An exposed tyrosine on a helix marked one end of this site, which ran past a proline and leucine patch into a polar region rich in arginine and lysine. The target was a bacterial protein containing an HNH endonuclease signature motif.

Target sequence: MNLIDIFTQVKECVYKGNTYSVRDNGAVFRHAKDRIYKNDNYWSFGTLNHKNGYLHLGSARVHRIVALAFLGEPPTQEHIVDHIDTNRQNNRPENLRYLTRLENALLNPLTRQKIIYHCGSIEAFFKNPKIIREKVAVNESQNFQWMRQVSVEEAQNCLKNLEYLFLQRELNTKEHSHKK

Starting minibinder, 63 residues: ELPDELARRLTPAEQRDARADLRGISSPENRQYYLDALRDAVAEMARRGRRGDDRDDRDRDRR

Here is the predicted structure of the unmutated complex.
Amino acid sequence: MNLIDIFTQVKECVYKGNTYSVRDNGAVFRHAKDRIYKNDNYWSFGTLNHKNGYLHLGSARVHRIVALAFLGEPPTQEHIVDHIDTNRQNNRPENLRYLTRLENALLNPLTRQKIIYHCGSIEAFFKNPKIIREKVAVNESQNFQWMRQVSVEEAQNCLKNLEYLFLQRELNTKEHSHKK
Amino acid sequence: ELPDELARRLTPAEQRDARADLRGISSPENRQYYLDALRDAVAEMARRGRRGDDRDDRDRDRR
């Protein structure tokens, strides 16, 4: 039995101008438009991009297509699609979630370690996120500089979600251990 | 100085960030505190995997 044909739901979506059919096993089917291209009209899990570790169909990231079809529109354009089990090749919809940039960052233990170093504690950061402004050298981590702009409201919203986000990861990890 | 055991588990960018932080710490006690926290973070990543950063504003479906 072919794994690509094992599924229970199929949905459709329009992603960046192309129509896709999407299976709940993570497979996608890009429908041809005016002419047929090599990535049209067949089911695929996508092709591994060795530079970023994601599965792609052409230039499109498969997990973004699957998330759109099964989770709907992201709350904002700044939301990212996170693989709950950290396996970038597992694009089943139950393994995908939308995260804000701050939520994604705080799930990363290196980011938490750096916040503790600069702020003294995660709690101190949430009370006054602008502490980072005075501590982080401009030239040391460009990806960390964005945290200097985090508002108190953003931090508070993230804190409210954080327990759920960790719980979701723990439940997903147990599920994958049983399936593997 | 960044121990080899930790460096092996970090990307070049992460190593640069850690080394920069360590250069700013003169107290041996504070350096050990930093390294212990970093070791805990690295151990968590080994258990749970690395998270991606799925940010690319130029992600357009090109045929």

The structures were predictions, and every binding outcome was inferred from them rather than measured. The binder's second and third helices lay against the target from Pro109 to Tyr117, while its charged tail crossed the polar region. Each mutant was made from, and compared with, the best design so far, called the parent sequence.

The first mutant combined A41M and D54E, and its modelled interface deteriorated sharply. Binder Ala41 had rested against target Pro109 and Leu110, while Asp54 in the tail had formed salt bridges with target Arg61 and Arg64. Longer side chains may have fitted poorly, but the mutant could not be placed reliably enough to tell.

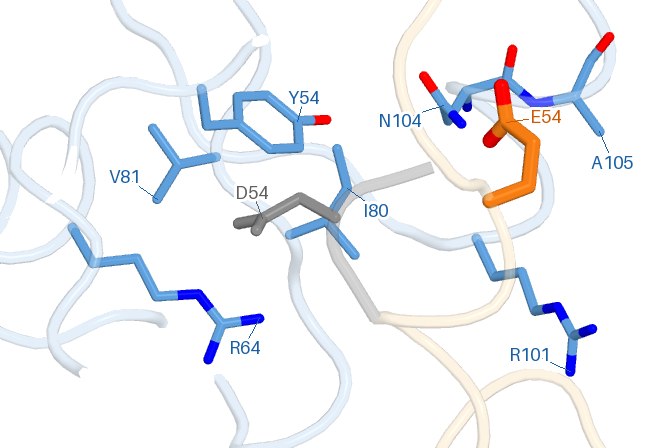
D54E, overlaid on the parent pose, with the old side chain gray, the new one orange and target residues including Arg64 and Val81 blue. The close-ups each come from a single predicted structure, whose polar contacts are dashed; a bond that most other predictions lack is treated as absent in the text.

R48Q with R51K left predicted binding essentially unchanged. Binder Lys51 kept the arginine's salt bridge to target Asp82 and added a hydrogen bond to Asn104, while binder Gln48 removed a positive charge near target Arg169. Lost packing further along the tail may have offset these gains, and neither replacement was kept.

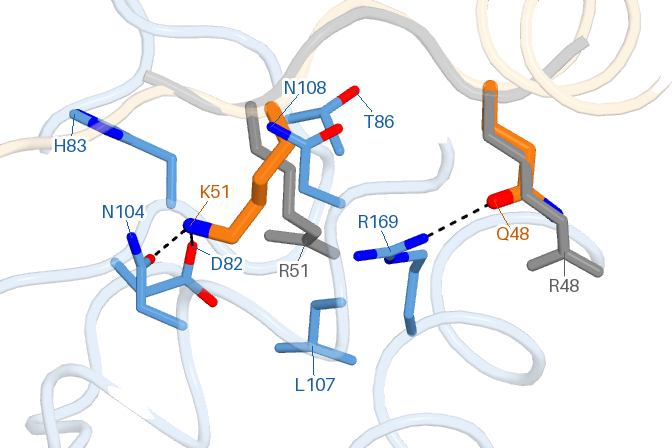
R51K and R48Q beside target Asp82, Asn104 and Arg169.

Y34F plus R51D was predicted to impair binding severely. Binder Asp51 paired with target Arg169, but put a negative charge beside target Asp82, the arginine's former partner. On the third helix, Phe34 still touched target Tyr117 but no longer Gln113. The binder also shifted, and its Asp59 lost target Tyr15 and Arg64.

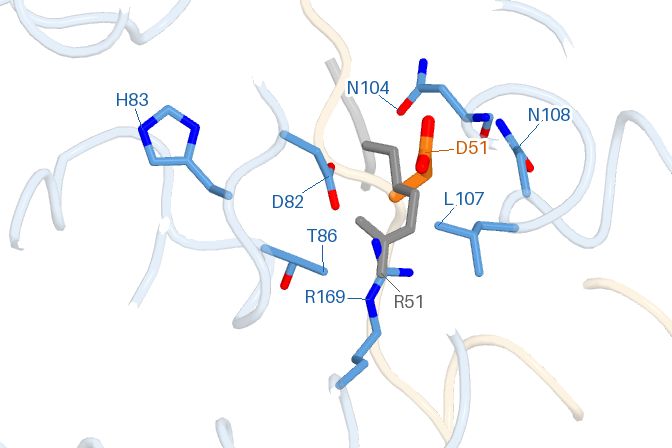
R51D among target Asp82, Asn108 and Arg169.

With D17K, R48K and R63V, the modelled interface deteriorated badly. Binder Asp17 had only grazed the target, and Arg48 had sat near a like charge. The terminal Arg63 had more to lose, including a hydrogen bond to target Asn18 and a salt bridge to target Asp40. A valine side chain could supply neither, though no dependable pose emerged to confirm the cause.

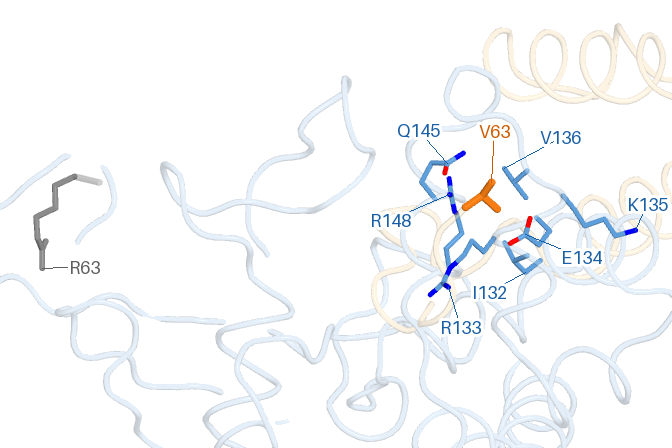
R63V, overlaid on the parent pose, with target Arg133, Glu134 and Lys135.

E44V, G52H and D54P together were predicted to impair binding greatly. They removed the binder acids that had paired with target Arg112, Arg61 and Arg64. Losing glycine and adding proline probably also restricted the tail's shape, but the mutant's position was too uncertain to separate these effects.

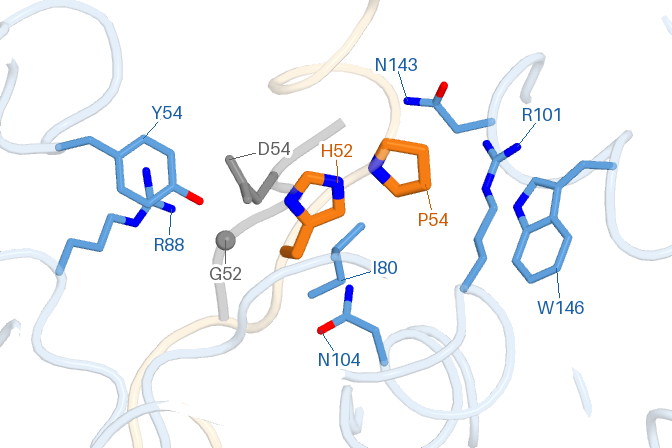
D54P and G52H, overlaid on the parent pose, near target Tyr54, Arg88 and Asn104.

Next came D17A, D21L and R51D, and the modelled interface deteriorated steeply. Binder Asp21, on the second helix, had paired with target Lys114, and binder Arg51 with target Asp82. The new side chains could make neither salt bridge, which may explain why no convincing complex was found.

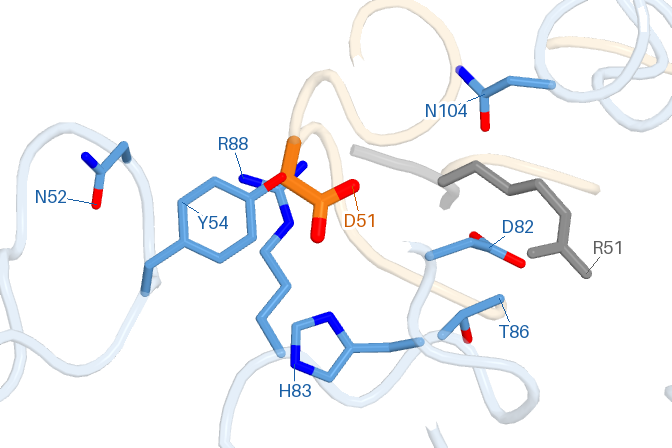
R51D, overlaid on the parent pose, with target Asp82, His83 and Arg88.

A mutant carrying L38A, E44K and R63D was predicted to impair binding heavily. Binder Leu38 had leaned on target Gln113, and the two charge reversals hit residues that had paired with target Arg112 and Asp40. Repulsion was a plausible cause, although the new contacts could not be assigned.

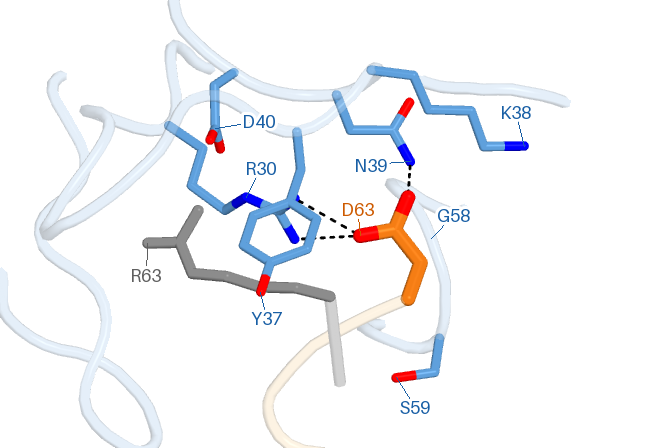
R63D with target Arg30, Tyr37 and Asp40.

Y34M, E44P and M45Q, all in the third helix, made the modelled interface deteriorate drastically. Binder Tyr34 had covered target Gln113 and Tyr117, while binder Glu44 and Met45 had met target Pro109. Proline may have disrupted the helix, and glutamine may have suited the nonpolar patch poorly. The docking remained unresolved.

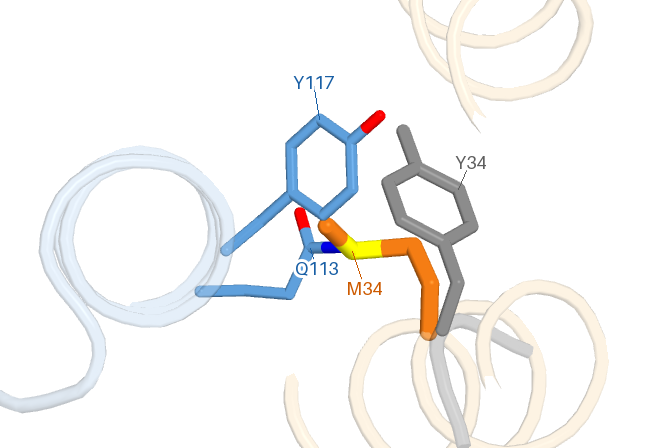
Y34M, overlaid on the parent pose, beside target Gln113 and Tyr117.

The combination of E14V, A41G and R63L was predicted to impair binding substantially. Binder Glu14 and Ala41 had both touched target Leu110. Glycine tends to loosen a helix, and leucine lacked the polar end of binder Arg63, but without a trustworthy pose either explanation was conjecture.

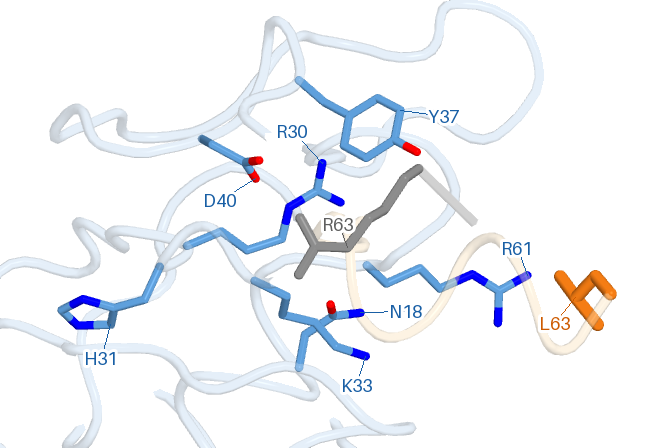
R63L, overlaid on the parent pose, with target Asn18, Tyr37 and Asp40.

When D21L was paired with Y34F, the modelled interface deteriorated severely. The binder lost the acid facing target Lys114 and the hydroxyl of the ring beside target Gln113 and Tyr117, and found no clear placement. Neither replacement had been tried alone, so the blame could not be divided.

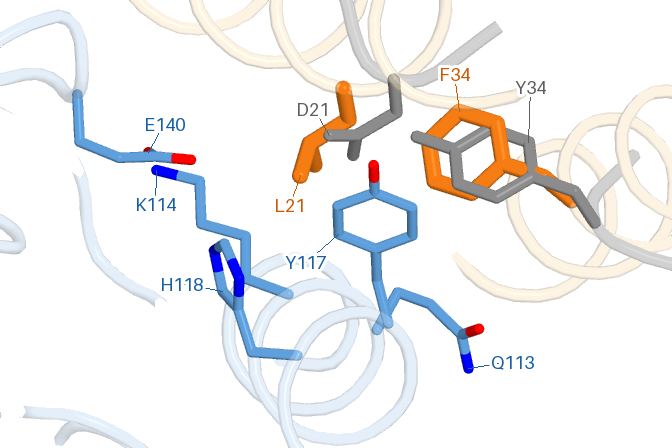
D21L and Y34F near target Gln113, Lys114 and Tyr117.

Y33R, D40V and G52N together were predicted to improve binding. Binder Tyr33 and Asp40, on the third helix, had hardly engaged the target. Now Arg33 lay against target Tyr117 and hydrogen-bonded to its backbone, and Val40 met target Gln113. In the tail, where the glycine backbone had bonded to target Asn104, Asn52 bonded to target Arg88. The pose shifted and binder Asp54 lost target His63, but the wider coverage apparently compensated. All three replacements entered the parent sequence.

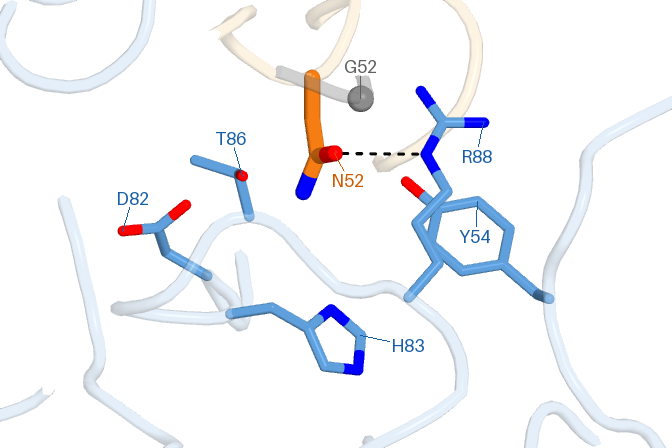
G52N with target Tyr54, Asp82 and Arg88.

On that background, L10Y and D21P were predicted to impair binding greatly. Binder Leu10 had touched target Leu110, and binder Asp21 had engaged target Lys114 and Gln142. Proline removed the acid and may have distorted the second helix, while tyrosine may have been too bulky. No reliable arrangement was obtained.

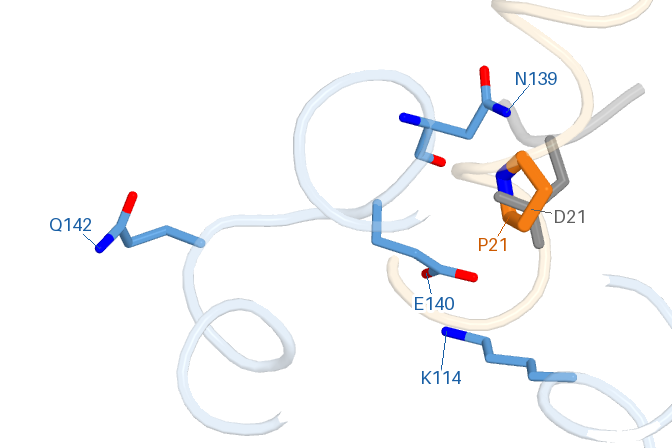
D21P beside target Lys114, Glu140 and Gln142.

With I25Q and R48Q, the modelled interface improved. In a binder loop, Gln25 preserved isoleucine's packing against target Tyr117 and added hydrogen bonds to both that tyrosine and target Glu140, suggesting that an amide suited this partly polar edge. Binder Gln48 gave up contact with target Phe166 but removed a like charge near target Arg112. Binder Asp17 and Asp21 also picked up target Ser141. Both replacements were carried forward.

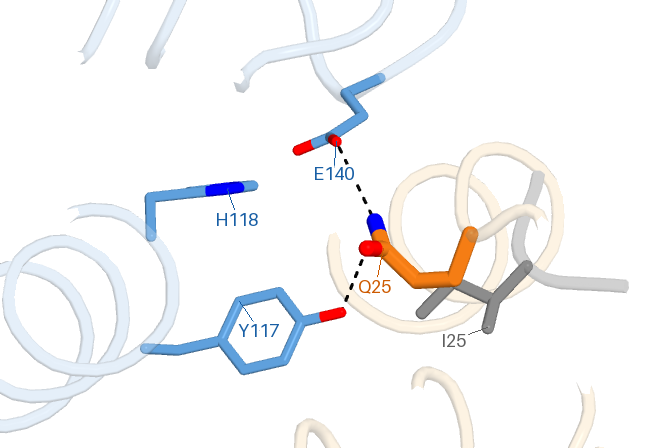
I25Q with target Tyr117, His118 and Glu140.

E44N plus R58W made the modelled interface deteriorate sharply. Binder Asn44 still touched target Pro109 but lost the salt bridge to Arg112. Binder Trp58 removed a like charge near target Arg101, yet only brushed target Lys16 and Ser59. The binder moved, breaking the hydrogen bonds from its Gln25 to target Glu140 and its Arg33 to target Tyr117. The parent sequence stayed as it was.

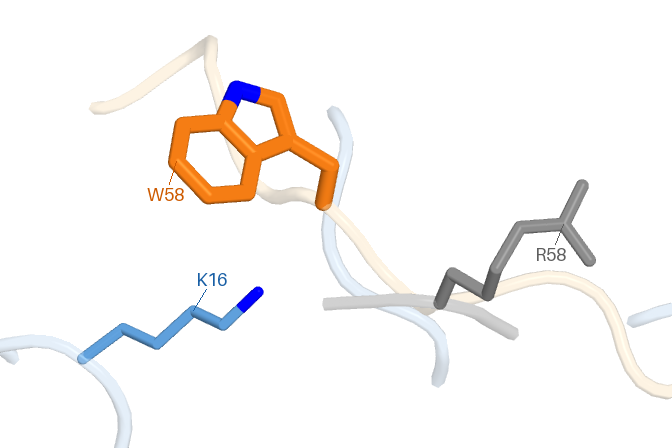
R58W near target Lys16, with the parent binder overlaid on the new pose.

N30K with R51Q was predicted to improve binding. Binder position 30 kept its backbone hydrogen bond to target Tyr117. Binder Arg51 had by now no consistent partner, whereas Gln51 hydrogen-bonded to target Asp82, Asn104 and Arg169 and nestled against Leu107 and Asn108. An amide both donates and accepts hydrogen bonds, which probably suited these mixed charges, although the pose shifted and neither replacement was isolated. Both were kept.

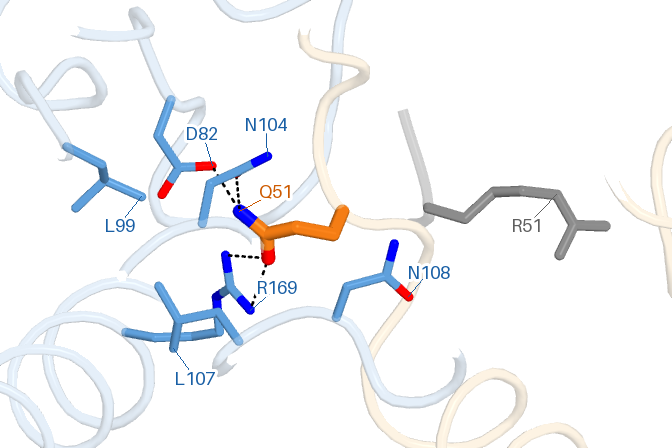
R51Q among target Asp82, Asn104 and Arg169, with the parent binder overlaid on the new pose.

That mutant was the best overall, with predicted binding far better than at the start. It carried I25Q, N30K, Y33R, D40V, R48Q, R51Q and G52N.

Final sequence: ELPDELARRLTPAEQRDARADLRGQSSPEKRQRYLDALRVAVAEMARQGRQNDDRDDRDRDRR

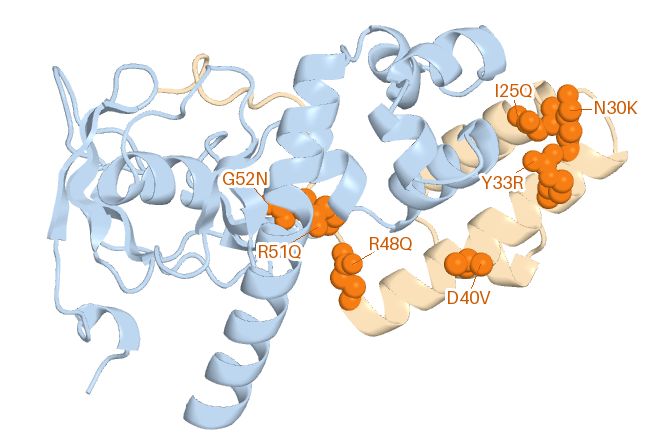
The final complex, with the target pale blue, the binder pale orange and side chains changed from the start as orange spheres.

Overall, the predictions favored nonpolar side chains at binder Leu10, Val40, Ala41 and Met45 over target Pro109, Leu110 and Gln113, flanked by acids at binder positions 21 and 44 for target Lys114 and Arg112. Around target Tyr117, they favored packing combined with hydrogen bonding, supplied between them by binder Gln25, Arg33 and Tyr34. Neutral amides at binder positions 48, 51 and 52 suited the region around target Asp82 and Arg169. Further along the tail, Asp54, Asp57 and Asp59 ended up paired with the target's basic Arg101, Arg64 and Lys16, although their changing partners made the exact pairings less certain.

The predictions disfavored mutants that removed the acid at binder position 21 or 44, put an acid at 51, replaced Tyr34, Ala41, Asp54 or Arg63, or introduced proline into a contacting helix. Those replacements always came with others, so each was a warning rather than an isolated cause.